Substitutions in an antibody Fv against a Methanosarcinales UPF0033 domain-containing protein

Target sequence: MIEVFGDTLKYHKRPLYFIMECLDARGLTCPIPLFYVKQRIEGMESGSLLEVFADDEKAKKTIPRWCGMHSHEVLEIVELGECFKILIRKS

Starting Fv: VH: QVQLQESGAEVMKPGASVKISCKATGYTITDDVLEWMKQRPGGGLEYIGEIDPKKGKIYYNEKFKGKATFTADTSSNTAYMQLSSLTSEDSAVYYCARVHRANRYWGQGTTLTVSS VL: DIELTQSPATLSVTPGDSVSLSCRASQSVSHYLHWYQQKSHEPPRLLIKYASTRLSGIPSRFSGSGSGTDFTLSINSVETEDFGMYFCGQFQETPVTFGGGTKLEIK

Folding the sequences together gives this model.
């Protein structure tokens, strides 16, 4: 079991190989969350998924826009109370 | 070429134990997580669990705790699964699989038959 | 445990037909669902990962769609080499679970 980012995510029982699937950008403000998304995606294999956790409402718009400009697919945006999750598939 | 070679078919009596091997070639078993799966005749797949040989971490599906035991020998590049207290319900094909970037590379399978 | 229900159990078709195979999860698995093909006496072969990403070398007639709880594998213009068993598997959480399979057979 791999716990991700404390209590908000500890109920996820991820397989052991789930090692590059999450980015915690909570507490960060524009443009920093997008900068980390760019950096992480650059190192990923095509077709892989990235879960981004953030709480800056500007990131909820800037990250999807950047993904669209670069052909990355935003699969979902989920409200989690004090933060949100963006699920991205790398092109 | 990456390959997982499992040990040969086994015929066992109830109450016995068996140890199935999974020898890797073309990669080092400490590089990736290795999974074990069960498939009964005409049935779907069941996940037994997984081992991370690098970190020494093991996860067993609750259904198989006490039944299955995983080990790995890095010097021979071989992973093992032992099944204990065999019953006819353990008759199945058992697969090991390398997990690499969420892709699975399966061994050829080991057929286990448990009969009186 | 997340239960995956595949339907139909058997699908009889003539080569050239287009078909859709269903996989339904008892709770959301997001996009962490993979599709496998299995022929007699062979290990499963991964076709589609993450609901819709076709693996290299898999013919373009195979496609996957869906998210959450409802997933579909589509085969456009079935070829004789396509018959066999098809399984979905979820990897959102442990234990990893698989559907019971759909048998694709030639009518």
């Amino acid at each position: 079991m791999i716990e991700v980012f404390g209590d908000t995510l500890k109920y996820h029982k991820r397989p052991l190989y789930f090692i590059m699937e999450c980015l915690d950008a909570r507490g960060l403000t524009c443009p920093i969350p997008l900068f980390y998304v760019k950096q992480r995606i650059e190192g990923m294999e095509s077709g892989s998924l990235l879960e981004v956790f953030a709480d800056d409402e500007k990131a909820k718009k800037t990250i999807p826009r950047w993904c669209g400009m670069h052909s990355h697919e935003v699969l979902e945006i989920v409200e989690l109370g004090e933060c949100f999750k963006i699920l991205i598939r790398k092109s | 070429q990456v390959q997982l070679q499992e040990s040969g078919a086994e015929v066992m009596k109830p109450g016995a134990s068996v140890k199935i091997s999974c020898k890797a070639t073309g990669y080092t078993i400490t590089d990736d997580v290795l999974e074990w799966m069960k498939q009964r005749p005409g049935g779907g797949l069941e996940y037994i669990g997984e081992i991370d040989p690098k970190k020494g971490k093991i996860y067993y599906n609750e259904k198989f705790k006490g039944k299955a035991t995983f080990t790995a020998d890095t010097s021979s590049n071989t992973a093992y699964m032992q099944l204990s207290s065999l019953t006819s319900e353990d008759s199945a094909v058992y697969y090991c699989a390398r997990v690499h970037r969420a892709n699975r590379y399966w061994g050829q399978g080991t057929t286990l038959t448990v009969s009186s | 445990d997340i239960e995956l229900t595949q339907s139909p159990a058997t699908l009889s078709v003539t080569p050239g037909d287009s078909v859709s195979l269903s996989c339904r999860a008892s709770q959301s698995v997001s996009h962490y669902l993979h599709w496998y093909q299995q022929k007699s006496h062979e290990p499963p072969r991964l076709l589609i990962k993450y609901a819709s990403t076709r693996l290299s070398g898999i013919p373009s007639r195979f496609s996957g769609s869906g998210s959450g709880t409802d997933f579909t594998l589509s085969i456009n213009s079935v070829e004789t080499e396509d018959f066999g068993m098809y399984f979905c598997g979820q990897f959102q959480e442990t234990p990893v679970t698989f559907g019971g399979g759909t048998k694709l057979e030639i009518k």

The site had two parts. The target's K13–P15 loop and the helical L16 and Y17 faced the heavy chain and light-chain CDR-L3. Target residues G47–E51, L75, E76, L87 and R89, on the strands, faced CDR-L1 and CDR-L2. Numbering is sequential along each chain. All structures and binding outcomes here were computed, and none was measured.

Mutant 1. According to the prediction, heavy-chain I51F + light-chain Q92Y made the binder better at holding the target. Q92 had only grazed the target loop, whereas Y92 lay against target R14 and hydrogen-bonded to it through the backbone. Heavy-chain position 51 stayed peripheral, so the tyrosine seemed the likelier cause. This became the current lead.

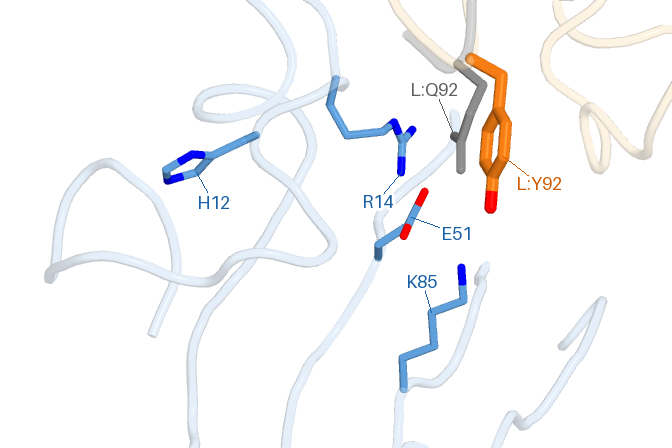
Light-chain Q92Y near target H12, R14, E51 and K85, with the old side chain gray, the new one orange and target residues blue. Throughout, dashed lines are the polar contacts of just the one model drawn; a bond that most other predictions lack is treated as absent in the text.

Mutant 2. Heavy-chain R101K + light-chain Y32F + S52T compromised predicted affinity. K101 still touched target E45 but lacked the arginine's hydrogen bond to the target G43 backbone. F32 traded a hydrogen bond to target E51 for contact with L87, while T52 kept the bond to target R89. The mutant was dropped.

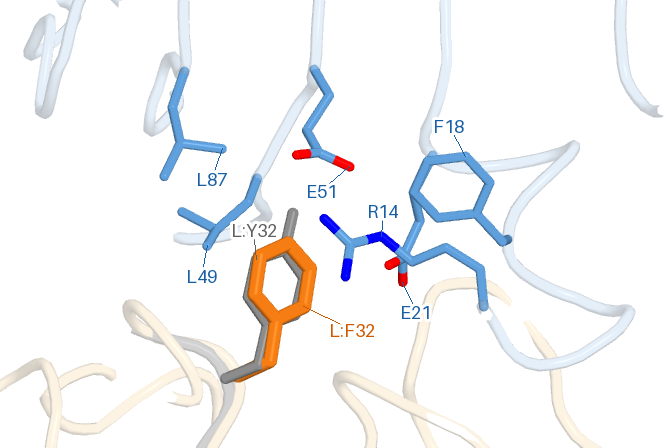
Light-chain Y32F among target F18, L49, E51 and L87.

Mutant 3. Light-chain F91W + Y92V yielded a much looser binder in the model and was discarded. The larger W91 reached target Y17, but V92 gave up the packing and backbone bond at target R14. The Fv shifted, suggesting that CDR-L3 accommodated this redistribution of bulk poorly.

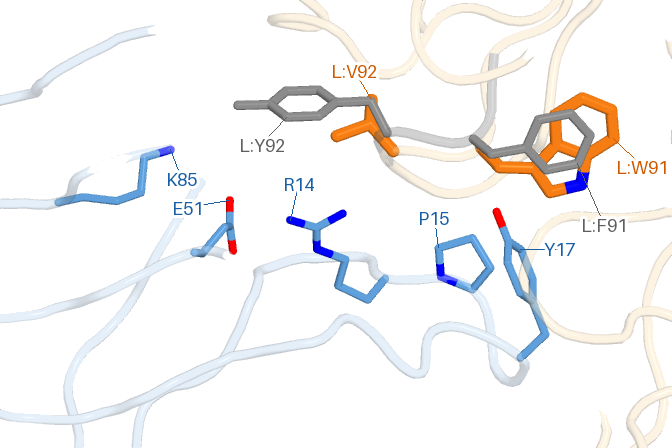
Light-chain F91W + Y92V beside target R14, P15 and Y17.

Mutant 4. With heavy-chain R101K + light-chain Y32F, predicted binding suffered, and the lead stood. The hydrogen bonds to target G43 and E51 disappeared as in mutant 2. S52T was therefore not needed for that decline, but these two substitutions remained unseparated.

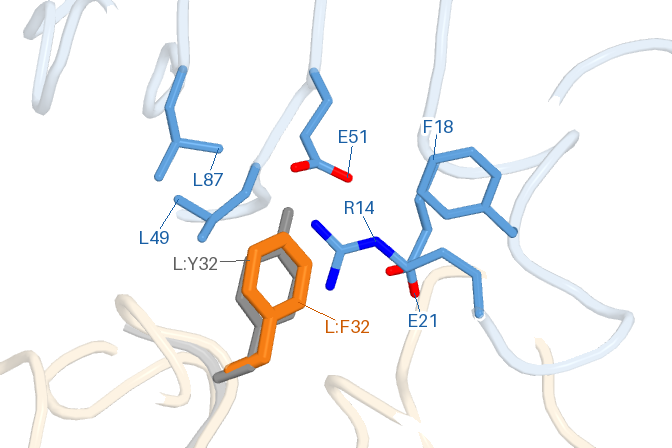
Light-chain Y32F with target L49, E51 and L87.

Mutant 5. Heavy-chain E35V + E50F + light-chain F91M was predicted to hold the target far less well and was dropped. Heavy-chain E50 had rested on target P15 and L16 and hydrogen-bonded to the L16 backbone, which a phenyl ring cannot do. In a shifted pose, F50 met target Y17, M91 met target F18, and V35 made no lasting contact.

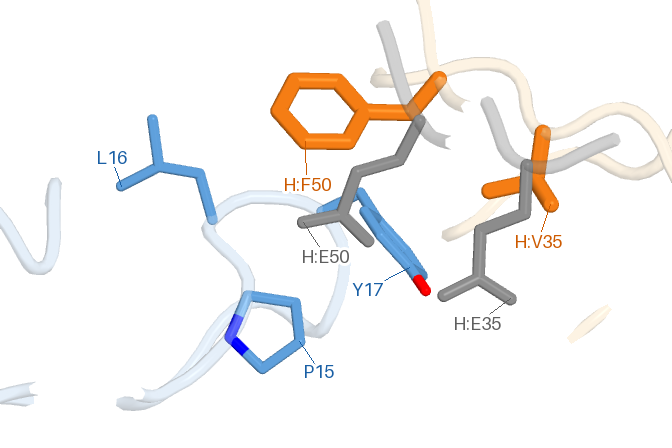
Heavy-chain E35V + E50F near target P15, L16 and Y17.

Mutant 6. Heavy-chain D52Y + light-chain S52A + Y92F left computed affinity about unchanged and was not kept. F92 preserved both interactions with target R14, so the tyrosine hydroxyl appeared dispensable here. Heavy-chain Y52 gained contact with target M20 while light-chain A52 lost the bond to target R89, and these may have offset each other.

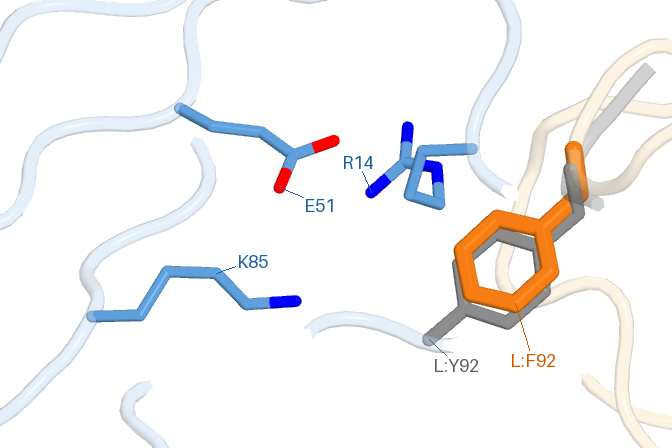
Light-chain Y92F near target R14, E51 and K85.

Mutant 7. Heavy-chain I58Y + R101Y + light-chain S30R gave a far weaker predicted binder, leaving the lead in place. Y101 lost hold of target G43 and E45, and Y58 stayed marginal. R30 replaced serine's hydrogen bond to target E76 with salt bridges to E51 and E76, but also approached the positive K85. That repulsion or the loss at position 101 may have outweighed the new bridges.

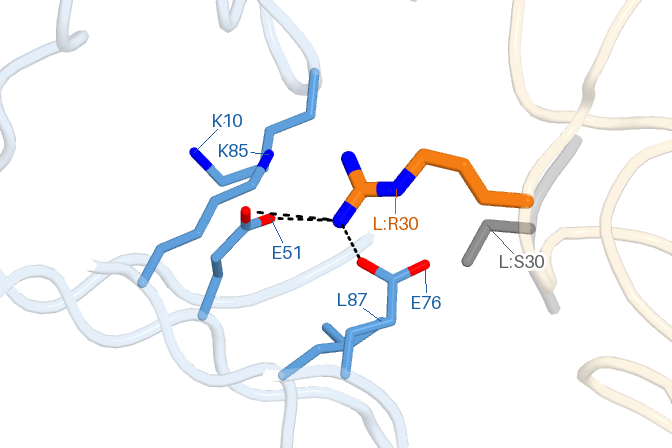
Light-chain S30R among target E51, E76 and K85.

Mutant 8. With light-chain Y32F + F91N + T94I, predicted binding improved, and this became the current lead. N91 hydrogen-bonded to target Y17, which phenylalanine had only brushed. I94 lost threonine's side-chain bond but kept the backbone pairing with target K13 and lay along K13, R14 and P15. Light-chain Y92 stopped packing against target R14 but gained a backbone bond to H12. F32 again exchanged the target E51 bond for L87 contact. Its presence here hinted that R101K had been the liability in mutants 2 and 4, although the CDR-L3 changes could have masked a cost.

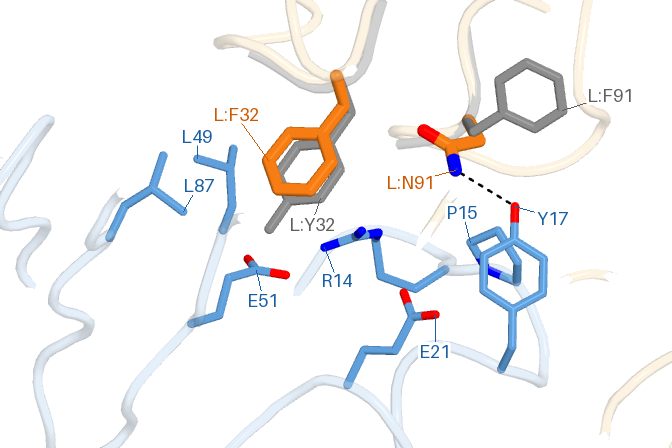
Light-chain Y32F + F91N with target Y17, L49, E51 and L87.

Mutant 9. According to the prediction, heavy-chain F51I + A102S + light-chain S52E strengthened the hold on the target. Light-chain E52 turned a hydrogen bond with target R89 into a salt bridge with packing, despite the nearby negative E73. Heavy-chain S102 added a backbone bond to target E21. Either gain could have mattered, whereas the restored heavy-chain I51 remained peripheral. This became the current lead.

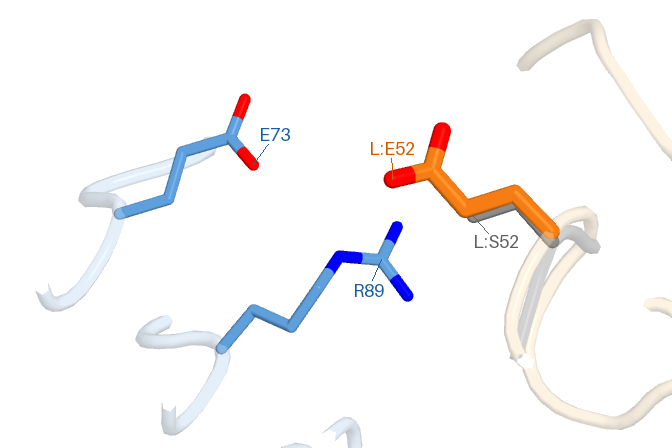
Light-chain S52E near target E73 and R89.

Mutant 10. Heavy-chain E50R + light-chain Y50W + N91A severely compromised predicted affinity and was discarded. No reliable pose emerged, so the new contacts were unknown. The substitutions reversed the charge facing the target L16 backbone, enlarged the ring against target S48 and L49, and removed the amide bonded to target Y17.

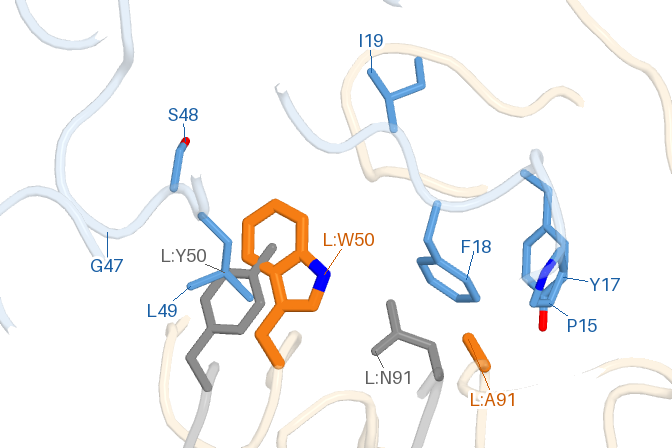
Light-chain Y50W + N91A with target Y17, S48 and L49.

Mutant 11. Light-chain T53V + N91L yielded a much looser modelled binder and was dropped. Both replaced a polar side chain with a similarly sized hydrophobic one. V53 still touched target G47 and R89, and L91 touched target Y17, but the hydrogen bonds to all three vanished. Packing apparently could not replace them.

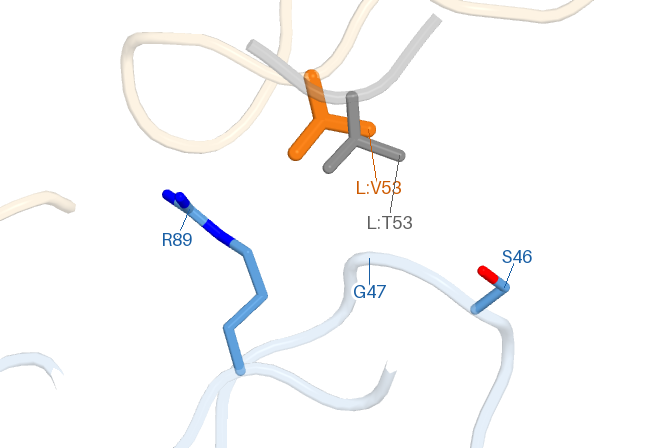
Light-chain T53V beside target S46, G47 and R89.

Mutant 12. With light-chain S30Y + E52Y + I94L, predicted binding suffered badly, and the lead was retained. The complex could not be modelled with confidence. Tyrosines had replaced the small partner of target E76 and the charged partner of target R89, and the side chain along target K13–P15 was reshaped. No single cause could be identified.

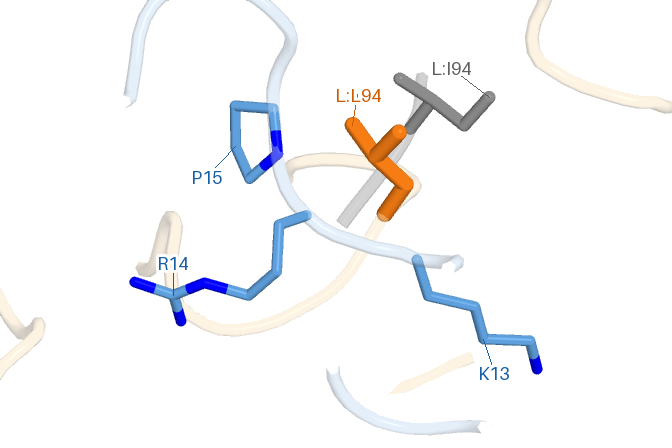
Light-chain I94L beside target K13, R14 and P15.

Mutant 13. Light-chain F32H + E93Y + I94V was predicted to make the binder far worse at holding the target and was set aside. H32 hydrogen-bonded to target E51 but lost contact with L49, a hydrophobic residue that probably suited phenylalanine better. Y93 gained packing on target K13 and R14, and V94 kept isoleucine's contacts, while light-chain Y92 lost target H12.

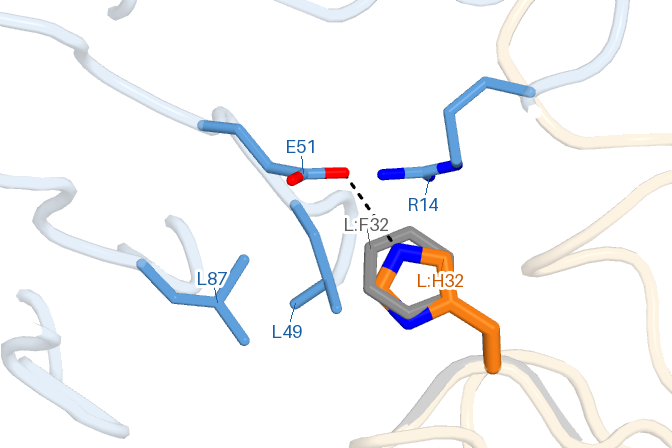
Light-chain F32H with target L49, E51 and L87.

Mutant 14. Heavy-chain E50D + N103R + light-chain Y92F sharply reduced computed affinity and was not kept. The shorter D50 no longer engaged target P15 and L16, R103 lost asparagine's bond to target E45, and F92 kept only its backbone bond to target R14. The pose shifted. Since mutant 6 had tolerated Y92F, the heavy-chain substitutions were likelier causes, with side-chain reach apparently important at position 50.

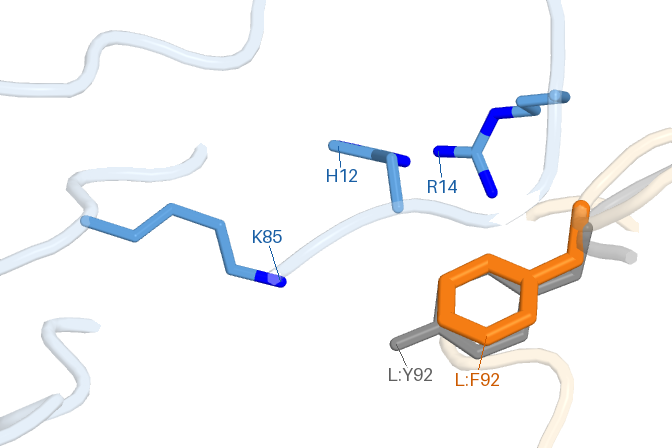
Light-chain Y92F near target H12, R14 and K85.

Mutant 15. Heavy-chain K57Q + light-chain F32L + K49Y gave a far looser predicted binder and was discarded. Y49 forfeited the framework lysine's salt bridge to target E45 and hydrogen bond to S48. As the Fv moved, L32 left target L49, E51 and L87 for F18 and M20. Q57 still touched target L16, which pointed toward the light-chain changes.

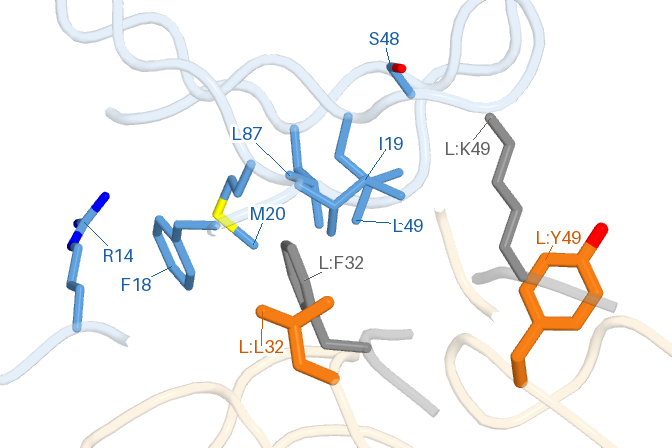
Light-chain F32L + K49Y with target F18, M20, S48 and L49.

Mutant 16. With light-chain Y50N + E93K, predicted binding fell steeply, and the lead stood. N50 kept contact with target L49 and R89 and bonded to the G47 backbone, but no longer covered S48. Neighbouring light-chain K49 and T53 lost their bonds to target S48 and R89, suggesting that the ring had supported this cluster. Position 93 stayed marginal, though its charge reversal near target K13 may also have contributed.

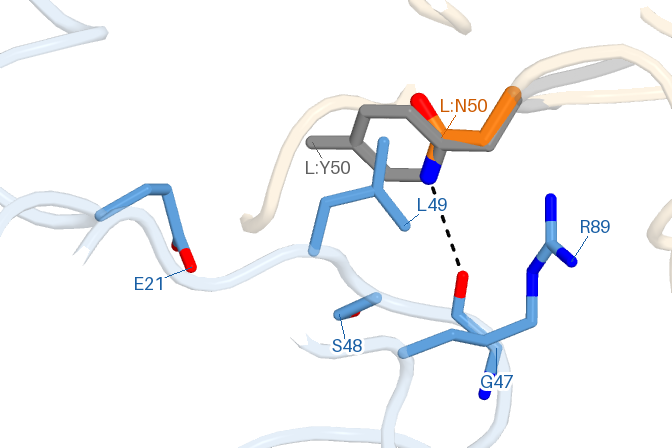
Light-chain Y50N with target G47, S48, L49 and R89.

Mutant 17. According to the prediction, light-chain F32Y + E52S + Y92Q weakened the hold on the target, so these reversions were dropped. Y32 regained the bond to target E51 but lost L87, and Q92 hydrogen-bonded to target H12 and R14. S52 reduced the salt bridge with target R89 to a hydrogen bond, a plausible cost, although the contacts gave no clear explanation.

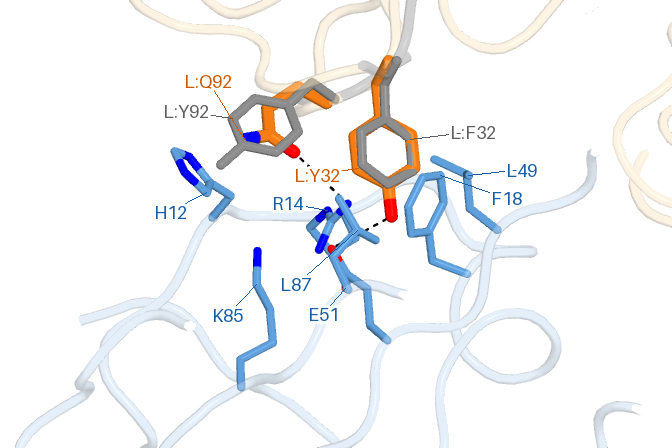
Light-chain F32Y + Y92Q among target H12, R14, L49 and E51.

Mutant 18. Heavy-chain V99K + light-chain H31W + Y92I greatly compromised predicted affinity and was discarded. No trustworthy pose was obtained. A charge replaced the valine against target Y17, a larger ring replaced the histidine against target L75, and the aromatic beside target H12 was removed. Any of these might have disturbed the fit.

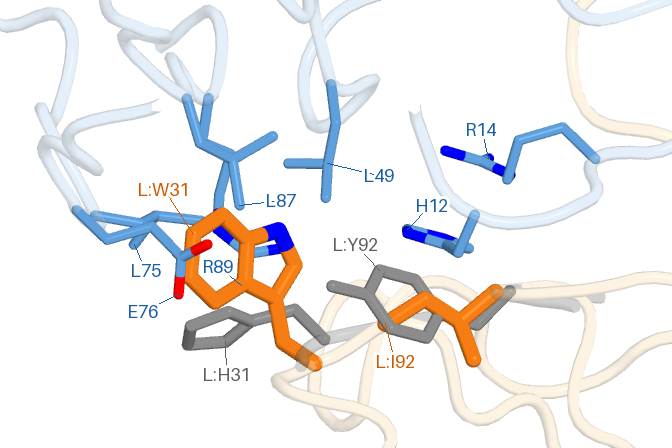
Light-chain H31W + Y92I overlaid on the lead's pose, near target H12, R14 and L75.

Mutant 9 was the best design overall, with a confidently modelled interface and far better predicted binding than the starting Fv. It carried heavy-chain A102S and light-chain Y32F + S52E + F91N + Q92Y + T94I.

Final Fv: VH: QVQLQESGAEVMKPGASVKISCKATGYTITDDVLEWMKQRPGGGLEYIGEIDPKKGKIYYNEKFKGKATFTADTSSNTAYMQLSSLTSEDSAVYYCARVHRSNRYWGQGTTLTVSS VL: DIELTQSPATLSVTPGDSVSLSCRASQSVSHFLHWYQQKSHEPPRLLIKYAETRLSGIPSRFSGSGSGTDFTLSINSVETEDFGMYFCGQNYEIPVTFGGGTKLEIK

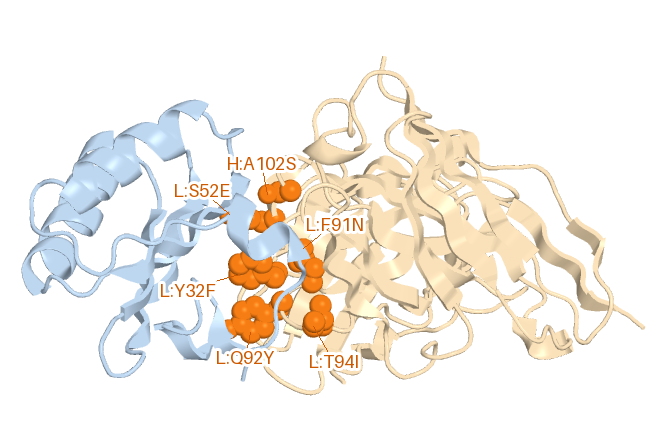
The final complex, with the target pale blue, the binder pale orange and side chains that differ from the start as orange spheres.

Every mutant combined substitutions, so the preferences at single positions are inferences. At the target's loop and helix, the predictions favored a full-length glutamate at heavy-chain 50 for the L16 backbone. Target Y17 suited hydrophobic heavy-chain V33 and V99 together with a small polar partner, light-chain N91. An aromatic at light-chain 92 and isoleucine at 94 lined the target H12–P15 loop, supported by backbone hydrogen bonds.

On the strands, the predictions favored an aromatic ring at light-chain 32 and tyrosine at 50 over target L49, with glutamate at 52 and threonine at 53 addressing target R89. Light-chain K49 and heavy-chain N103 served target E45, heavy-chain S102 met target E21, and light-chain S30 suited target E76. The predictions argued against replacing these polar partners with hydrophobic or bulky residues, shrinking the light-chain rings at 32 and 50, or altering heavy-chain E50 or R101.